The surface that the nanobody came to cover lay along helices of the cell fate regulator YlbF, a YheA/YmcA/DUF963 family protein from Alicyclobacillus. It mixed leucines, alanines and a phenylalanine with polar and charged side chains, several of them glutamates. All structures and binding outcomes described here were computed predictions, and none was measured experimentally.

Target sequence: MNSPKPVDMVELLSLTEELADAILESDEVKAYQEAEAKLQNNPKARKLLQQFQDLTEQIAELQARGVPAIHMANMLKTLESVKQELDSEPEAVLLQKSAENVENLLEQIGKQMARPLTEPYTFKKD

Starting nanobody (VHH, 124 residues): QVQLVESGGGLVQAGDSLRLACAASGIIIIVLEIGWFRQAPGKEREYIARIANFSDKTYYADSVKGRYTISRDNAKNTAYLQMNSLKPEDTANYYCAASNGVFSGRRASGYNYWGQGTQVTVSS

Structure prediction before any mutation:
């Protein structure tokens, strides 16, 4: 189990499940889930988000194919209008801010997990 | 292919101002949320500022609020970071980053495109 060579996969999976549970119970994830639920109950905000995602994908595809910006002018106008409306929707703003907080949490966890690999080696006694 | 190229770095004295530019190519800059990050030697990359796509909404890290201003010139397809009242602790490699999502946030992982960086050195 504490052997430096073999990994106990049963224990590793158990610790992984404990970490996942702790993440799911965090204030950051709870706030994100609450924001998502509020968005599901706002059909206007959901439609605007879908429109933004669809138009952004279409523009990216056309840009990748070399289509000049002048030929996308109407799509860009529509996307701007959708973005401005999204920015005024409280549930969309809340979801965006709560998603950032979850991403910050996950980044800190990832840094913590990688720390032993990036720190100078020192001998430790049990 | 989307490319971001930073320029305008250099050596300045404490108290000076400096303007960094981030020229975008291969994409229309208005569709991007543009952010600036910096990394001093031996330190982690630090979020500085961002400007939302399709609007003039701007956001700043507390460490630079009131001293730095982010802006965008759509005609030149370029974003700028105006840095005033520079301090020796502002010495870092400054990176322009961009995302084509709805909201990229303060985390480096929220940005899809990165420049090569431009060095800013502030002597006391």
């Amino acid at each position: 189990m504490n052997s430096p060579k073999p990994v106990d996969m049963v224990e590793l999976l158990s610790l992984t499940e404990e970490l996942a549970d702790a993440i799911l119970e965090s204030d950051e994830v709870k706030a994100y889930q609450e924001a998502e639920a509020k968005l599901q109950n706002n059909p206007k905000a959901r439609k605007l988000l879908q429109q933004f995602q669809d138009l952004t994908e279409q523009i990216a595809e056309l840009q990748a194919r070399g289509v000049p910006a002048i030929h996308m002018a109407n799509m860009l106008k529509t996307l701007e209008s959708v973005k401005q409306e999204l920015d005024s929707e409280p549930e969309a703003v809340l979801l965006q801010k709560s998603a950032e907080n979850v991403e910050n949490l996950l980044e800190q966890i990832g840094k913590q997990m990688a720390r032993p690999l990036t720190e100078p080696y020192t001998f430790k006694k049990d | 292919q989307v490319q971001l190229v930073e320029s305008g770095g250099g050596l300045v004295q404490a108290g000076d101002s400096l303007r960094l530019a981030c020229a975008a190519s291969g994409i229309i800059i208005i569709v991007l949320e543009i952010g600036w990050f910096r990394q001093a030697p031996g330190k982690e990359r630090e979020y500085i500022a961002r400007i939302a796509n399709f609007s003039d909404k701007t956001y700043y890290a507390d460490s630079v609020k009131g001293r730095y201003t982010i802006s965008r010139d759509n005609a030149k397809n370029t974003a700028y970071l105006q840095m005033n009242s520079l301090k020796p602790e502002d010495t870092a490699n400054y990176y322009c980053a961009a995302s084509n999502g709805v909201f990229s946030g303060r985390r480096a992982s929220g940005y899809n495109y990165w420049g090569q960086g431009t060095q800013v050195t502030v002597s006391s």

Residues were numbered sequentially along each chain, without an antibody numbering scheme. Each variant was made from the best design so far, called the parent, and its mutations were carried forward only if it improved on that parent.

## Variant 1: Ile28 and Arg106

The nanobody received serine in place of Ile28 in CDR1 and lysine in place of Arg106 in CDR3. The starting design could not be placed reliably on the target, so neither old residue had assignable contacts. The variant underperformed in silico. Its placement was also uncertain, leaving the decline unexplained.

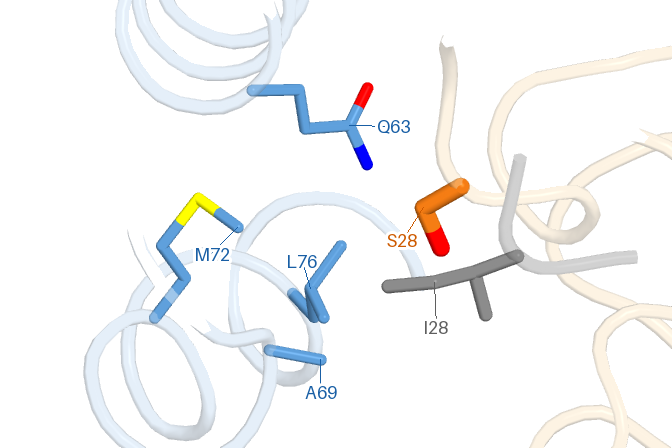
Serine (orange, new) in place of Ile28 (gray, old), with target Gln63, Ala69, Met72 and Leu76 (blue). In every panel, a dashed line is a polar contact in that particular model; the text goes by what most predictions agree on, which may be fewer bonds.

## Variant 2: Phe103

Valine was put in place of Phe103, a CDR3 residue whose partners were likewise unknown. The result was a poorer predicted binder. No dependable binding mode emerged to show why the smaller, branched side chain did less well.

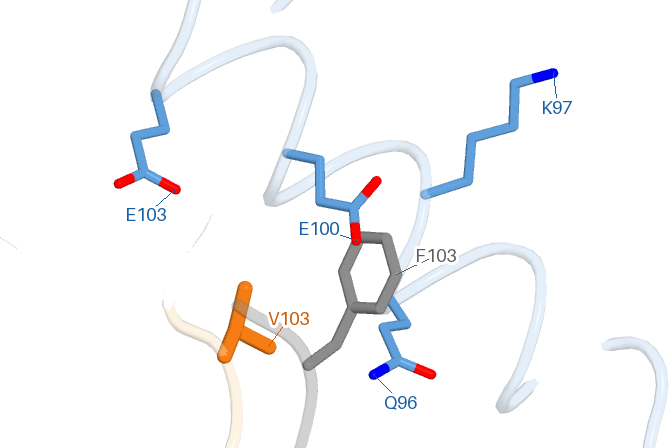
Valine in place of Phe103, with target Gln96, Lys97, Glu100 and Glu103.

## Variant 3: Arg107

This variant had leucine in place of Arg107, another CDR3 residue without defined contacts. It outperformed the starting design in silico and became the parent. The nanobody now settled into a credible pose, with its Leu107 against target Glu103. Leucine may have suited the nonpolar stem of that glutamate better than a long, flexible arginine did.

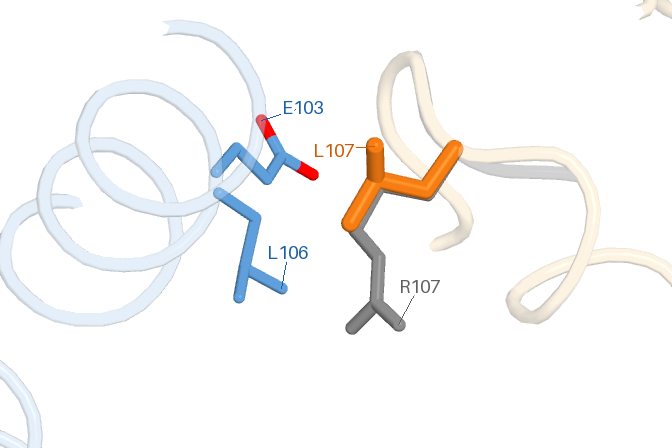
Leucine in place of Arg107, with target Glu103 and Leu106 and the old binder overlaid on the new pose.

## Variant 4: Ile28 and Val102

Tyrosine in place of Ile28 was paired with aspartate in place of Val102. Ile28 had rested against target Gln63, Ala69 and Leu76, with a backbone hydrogen bond to that glutamine, while Val102 had met target Leu49, Phe52 and Leu86. The variant was a poorer predicted binder and lacked a reliable pose. Extra bulk in CDR1 or a charge facing a hydrophobic patch could each have been responsible.

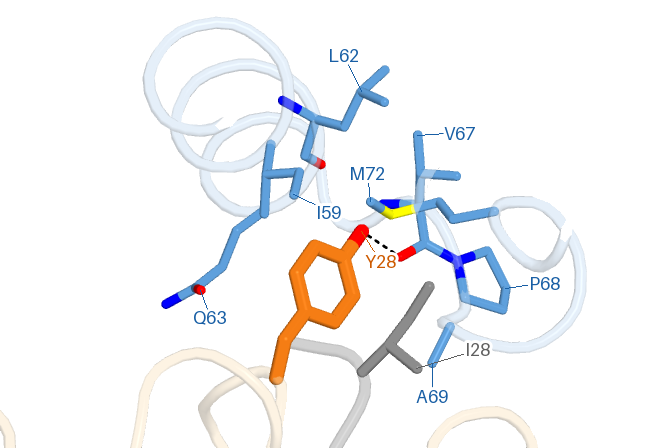
Tyrosine in place of Ile28, with target Ile59, Gln63, Ala69 and Met72.

## Variant 5: Phe103 and Arg106

CDR3 took isoleucine in place of Phe103, which had touched target Gln96, and methionine in place of Arg106. The arginine had formed salt bridges with target Glu103 and Glu107 and a hydrogen bond to target Asn104; it also lay against Glu103 and made a backbone hydrogen bond to it. This pair underperformed in silico.

In a shifted pose, Met106 contacted target Val102, Glu103 and Leu106, and Ile103 stayed on target Gln96. Binder Ile27 and Phe54 reached target Thr56 and Phe52, respectively, while target Glu103 gained a salt bridge from binder Arg50 and lost contact with binder Leu107. The gains may not have offset the lost polar bonds, although the isoleucine could also have been costly.

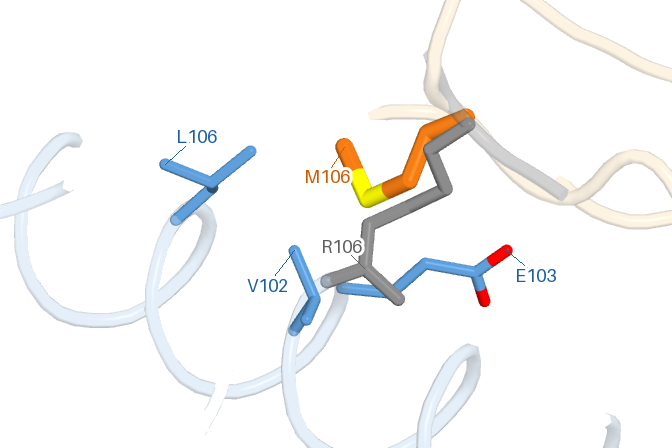
Methionine in place of Arg106, with target Val102, Glu103 and Leu106 and the old binder overlaid on the new pose.

## Variant 6: Ile28 and Phe54

The mutations were phenylalanine in place of Ile28, the neighbor of target Gln63, Ala69 and Leu76, and isoleucine in place of Phe54, a CDR2 residue lying on target Leu79 and Glu80. A poorer predicted binder resulted, with no trustworthy placement. An aromatic ring may again have been too bulky at position 28, but its effect could not be separated from the loss of the CDR2 ring.

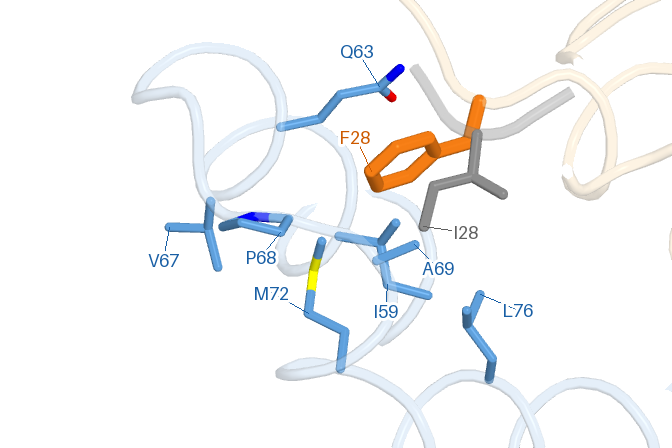
Phenylalanine in place of Ile28, with target Gln63, Ala69, Met72 and Leu76.

## Variant 7: Val31

Tryptophan was introduced in place of Val31, which had contacted target Leu79 from CDR1. The variant underperformed by a wide margin in silico, and its orientation became uncertain. Both side chains are hydrophobic, so the likeliest cause was a large indole ring in a space that fitted valine.

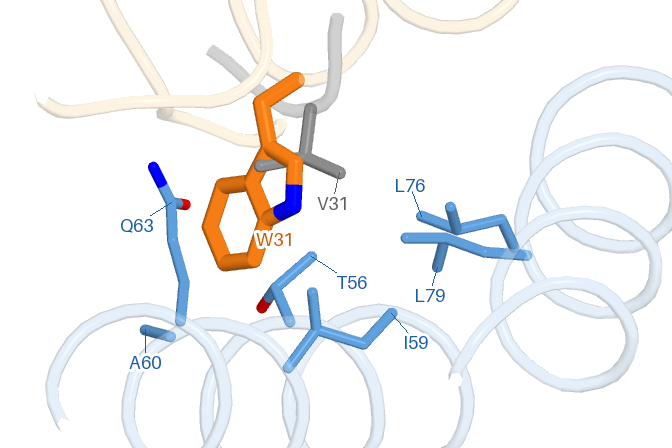
Tryptophan in place of Val31, with target Thr56, Ile59, Leu76 and Leu79.

## Variant 8: Phe103 and Arg106

Aspartate in place of Phe103 and tyrosine in place of Arg106 altered the residues that had engaged target Gln96 and target Glu103, Asn104 and Glu107, respectively. This was a much poorer predicted binder, without a settled pose. Adding a negative charge while removing a positive one plausibly made CDR3 a bad match for this acidic stretch of helix.

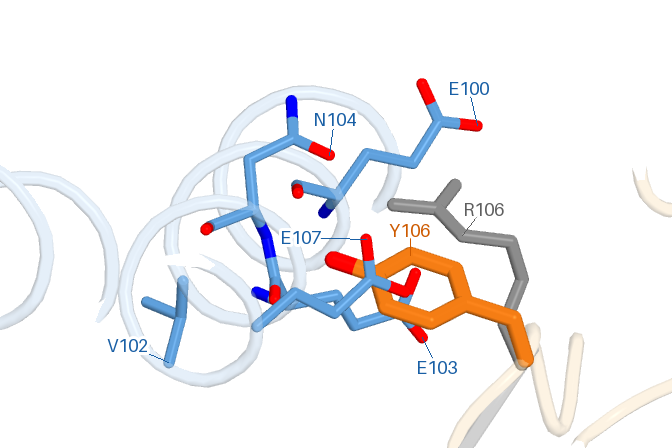
Tyrosine in place of Arg106, overlaid on the parent's pose, with target Glu100, Glu103, Asn104 and Glu107.

## Variant 9: Asn53 and Arg106

Tryptophan in place of Asn53 accompanied phenylalanine in place of Arg106. Asn53, in CDR2, had only grazed target Phe52 and Lys83, whereas Arg106 had paired with target Glu103 and Glu107. In silico, the variant badly underperformed the parent. No convincing complex was obtained, and crowding at CDR2, loss of the salt bridges or both may have contributed.

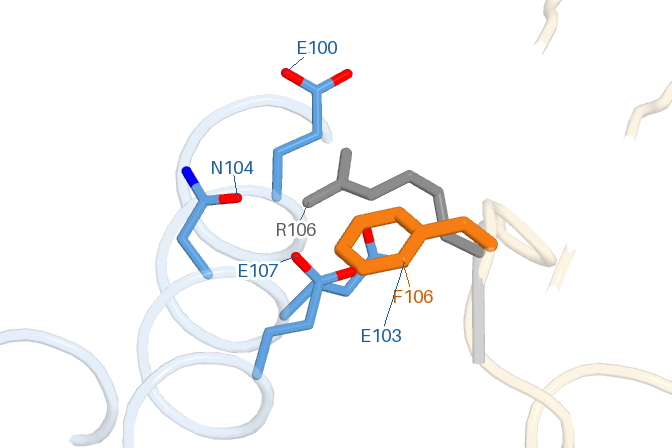
Phenylalanine in place of Arg106, overlaid on the parent's pose, with target Glu100, Glu103, Asn104 and Glu107.

## Variant 10: Gly101 and Arg106

This variant carried aspartate in place of Gly101, which had brushed target Phe52, and proline in place of Arg106, the partner of target Glu103, Asn104 and Glu107. Predicted binding was essentially unchanged, and the parent was retained.

The nanobody moved, setting Pro106 against target Ala99 and Glu103, while Asp101 still made only slight contact with target Phe52. Binder Phe54 also reached that phenylalanine, binder Leu107 left target Glu103, and binder Asp62 came against the similarly charged target Glu107. The arginine was thus replaceable in this combination, perhaps because the new packing compensated.

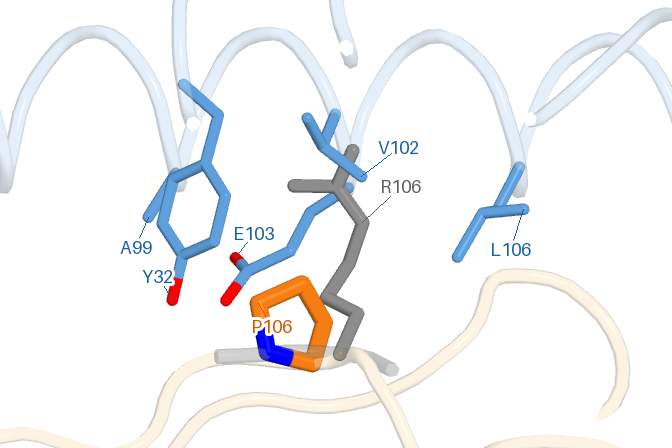
Proline in place of Arg106, with target Ala99, Val102 and Glu103 and the old binder overlaid on the new pose.

## Variant 11: Asn100 and Leu107

Threonine was put in place of Asn100, and arginine in place of Leu107. The old residues had touched target Thr56 and Glu103, respectively. The variant was a poorer predicted binder. Both new residues kept those contacts, but binder Arg106 lost its salt bridge to target Glu103. This agreed with the earlier preference for leucine at position 107, although a cost from the threonine could not be excluded.

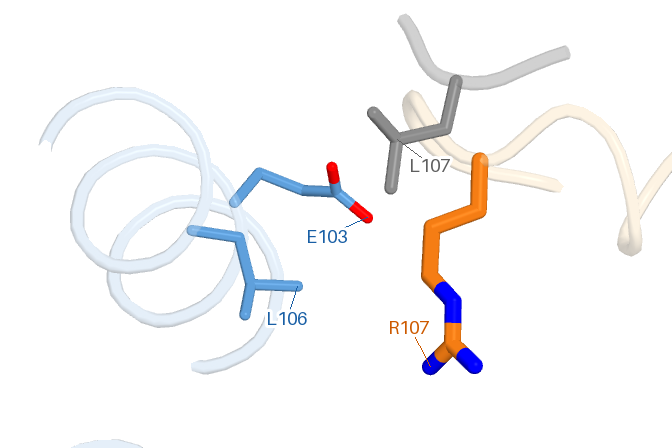
Arginine in place of Leu107, with target Glu103 and Leu106.

## Variant 12: Phe54 and Phe103

Lysine in place of Phe54 was combined with asparagine in place of Phe103. The first ring had covered target Leu79 and Glu80, and the second target Gln96. The combination underperformed severely in silico and could not be positioned with confidence. Polar side chains probably failed to supply the rings' packing, though the share of each was unknown.

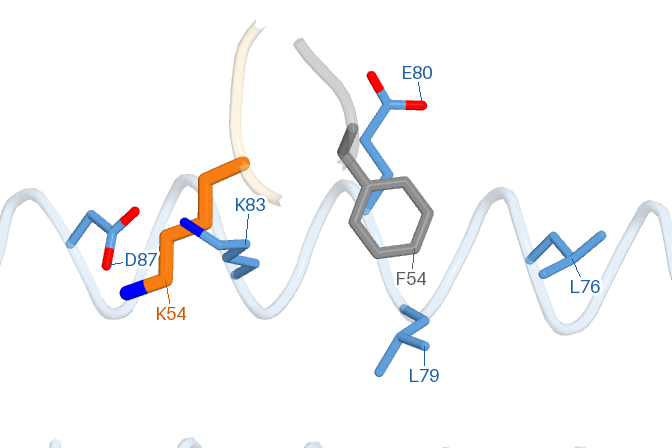
Lysine in place of Phe54, overlaid on the parent's pose, with target Leu79, Glu80 and Lys83.

## Variant 13: Phe54 and Gly105

The nanobody received asparagine in place of Phe54, which had lain on target Leu79 and Glu80, and tyrosine in place of Gly105, which had scarcely reached target Glu103. It became a poorer predicted binder with an ill-defined pose. Lost aromatic packing was one possible reason; another was that CDR3 needed the smallness or flexibility of glycine.

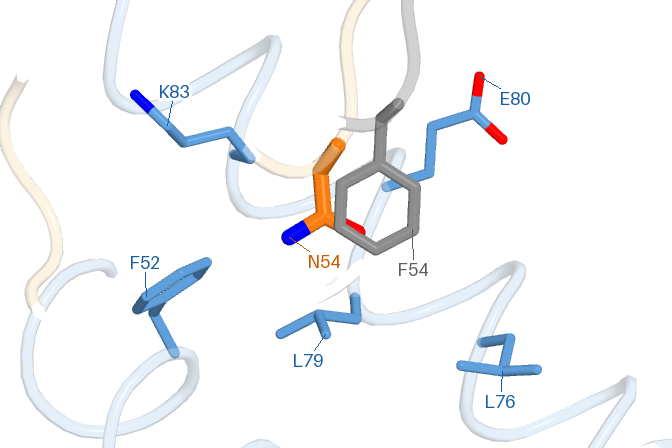
Asparagine in place of Phe54, with target Phe52, Leu79, Glu80 and Lys83.

## Variant 14: Asn53

The sole mutation was phenylalanine in place of Asn53, a residue in marginal contact with target Phe52 and Lys83. This variant was a far poorer predicted binder and had no reliable placement. Sparse contacts therefore did not mean that a position was free to change. The ring may have lacked room, or asparagine may have helped to shape CDR2.

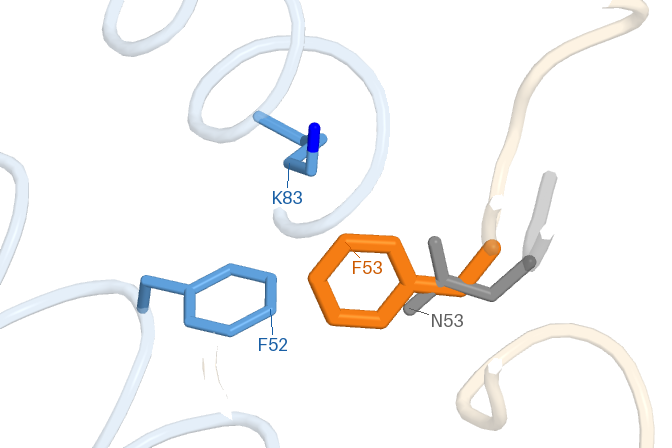
Phenylalanine in place of Asn53, with target Phe52 and Lys83.

## Variant 15: Asn53 and Leu107

Histidine in place of Asn53, at the fringe of target Phe52 and Lys83, came with glycine in place of Leu107, which had leaned on target Glu103. The variant underperformed in silico, and its binding mode was unresolved. Another ring at position 53 may have fitted badly, but removal of the leucine side chain offered an equally plausible explanation.

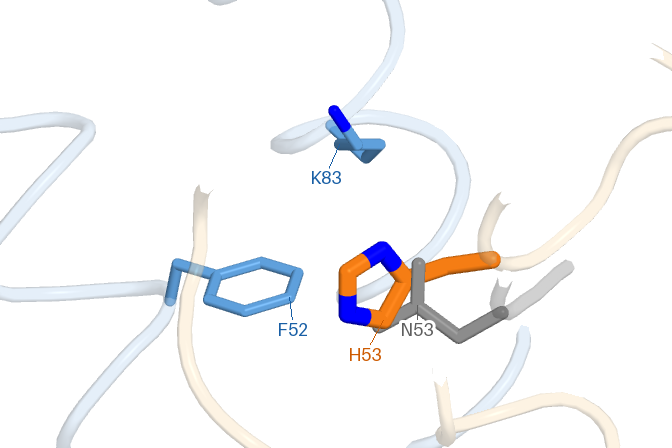
Histidine in place of Asn53, with target Phe52 and Lys83.

## Variant 16: Ile28

Glutamate was tried in place of Ile28, which had contacted target Gln63, Ala69 and Leu76. The variant roughly matched the parent in silico and was not carried forward. Glu28 preserved the backbone hydrogen bond to target Gln63 and lay against target Gln63, Met72 and Leu76. Its flexible carbon stem apparently provided enough packing, so a fully hydrophobic residue was not required.

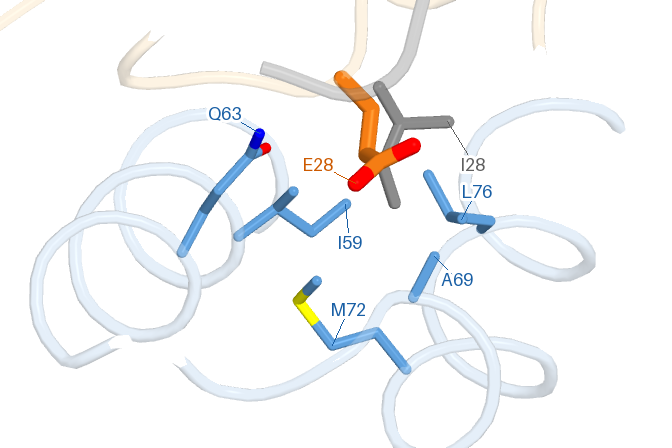
Glutamate in place of Ile28, with target Gln63, Ala69, Met72 and Leu76.

## Variant 17: Phe103

Leucine was put in place of Phe103, whose partner had been target Gln96. The two designs were comparable predicted binders, so the parent stayed. Leu103 touched target Leu95, Gln96 and Ala99. Binder Phe54 gained contact with target Phe52 and binder Ser104 a backbone hydrogen bond to target Gln96, while binder Asn100 parted from target Thr56. Leucine, longer than valine and branched farther from the backbone, may have been the closer mimic of phenylalanine.

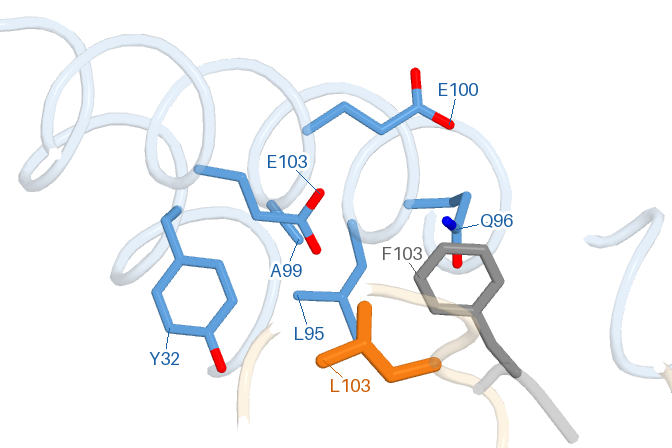
Leucine in place of Phe103, with target Leu95, Gln96 and Ala99.

## Variant 18: Glu33 and Val102

Alanine in place of Glu33 was paired with proline in place of Val102. Glu33, in CDR1, had made no consistent contact with the target, while Val102 had sat against target Leu49, Phe52 and Leu86. The variant was a far better predicted binder and became the parent.

Pro102 remained against target Phe52 and gained a backbone hydrogen bond to target Lys83, and binder Phe103 now reached target Ala92. Ala33 had no steady partner on the target. Proline may have stiffened CDR3 in a favorable shape, and alanine may have helped by removing negative charge from a nanobody facing an acidic surface. Neither mutation was tested alone.

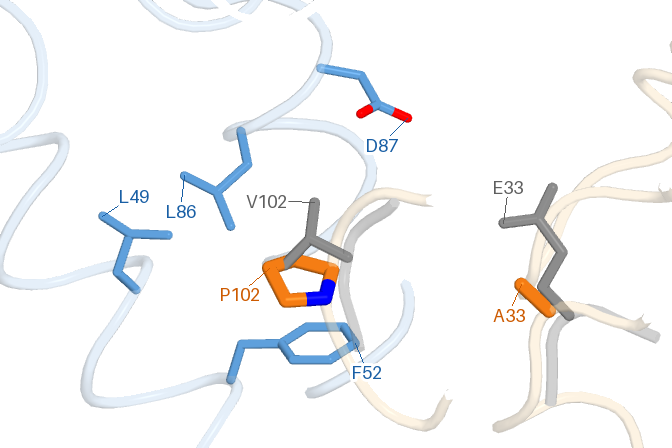
Proline in place of Val102 and alanine in place of Glu33, with target Leu49, Phe52, Leu86 and Asp87.

## What the predictions favored

Variant 18 was the best design overall, carrying alanine in place of Glu33, proline in place of Val102 and leucine in place of Arg107. It greatly outperformed the starting nanobody in silico, although its interface was predicted with only moderate confidence.

Final sequence: QVQLVESGGGLVQAGDSLRLACAASGIIIIVLAIGWFRQAPGKEREYIARIANFSDKTYYADSVKGRYTISRDNAKNTAYLQMNSLKPEDTANYYCAASNGPFSGRLASGYNYWGQGTQVTVSS

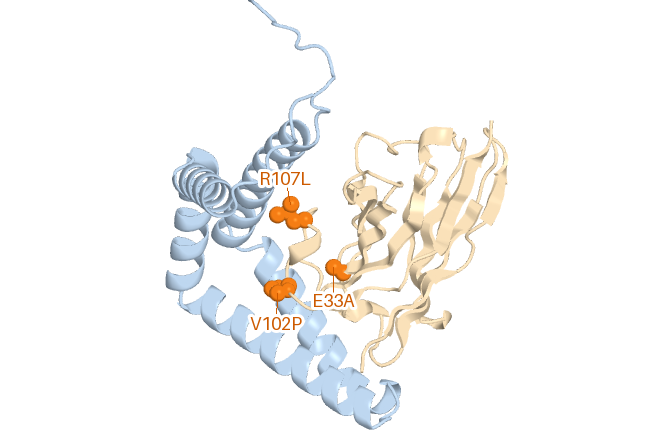
The whole final complex, with the target in pale blue, the binder in pale orange and side chains that differ from the start as orange spheres.

The predictions favored a binder that covered these helices with mostly nonpolar side chains of fitting size. In CDR1, Ile28 met target Gln63, Ala69 and Leu76, a position where glutamate was also tolerated, and the compact Val31 met target Leu79. CDR2 did best with the small, polar Asn53 beside the aromatic Phe54, which covered target Leu79, Glu80 and Lys83.

In CDR3, the favored arrangement placed Asn100 on target Thr56 and Pro102 on target Phe52 and Lys83, the proline accompanied by alanine at binder position 33. Position 103 suited phenylalanine or leucine, facing the surface around target Leu95 and Gln96. Arg106 complemented target Glu103 and Glu107 and hydrogen-bonded to target Asn104 and the backbone of target Glu100, with binder Leu107 packed alongside. Of the variants that replaced this arginine, only the one with proline there and aspartate at position 101 kept pace with its parent.

Single mutations argued against tryptophan at binder position 31, phenylalanine at 53, valine at 103 and arginine at 107. With less certainty, because the mutations came in pairs, the predictions also disfavored aromatic rings at 28 or 106, aspartate at 102, and polar replacements for the phenylalanines at 54 and 103.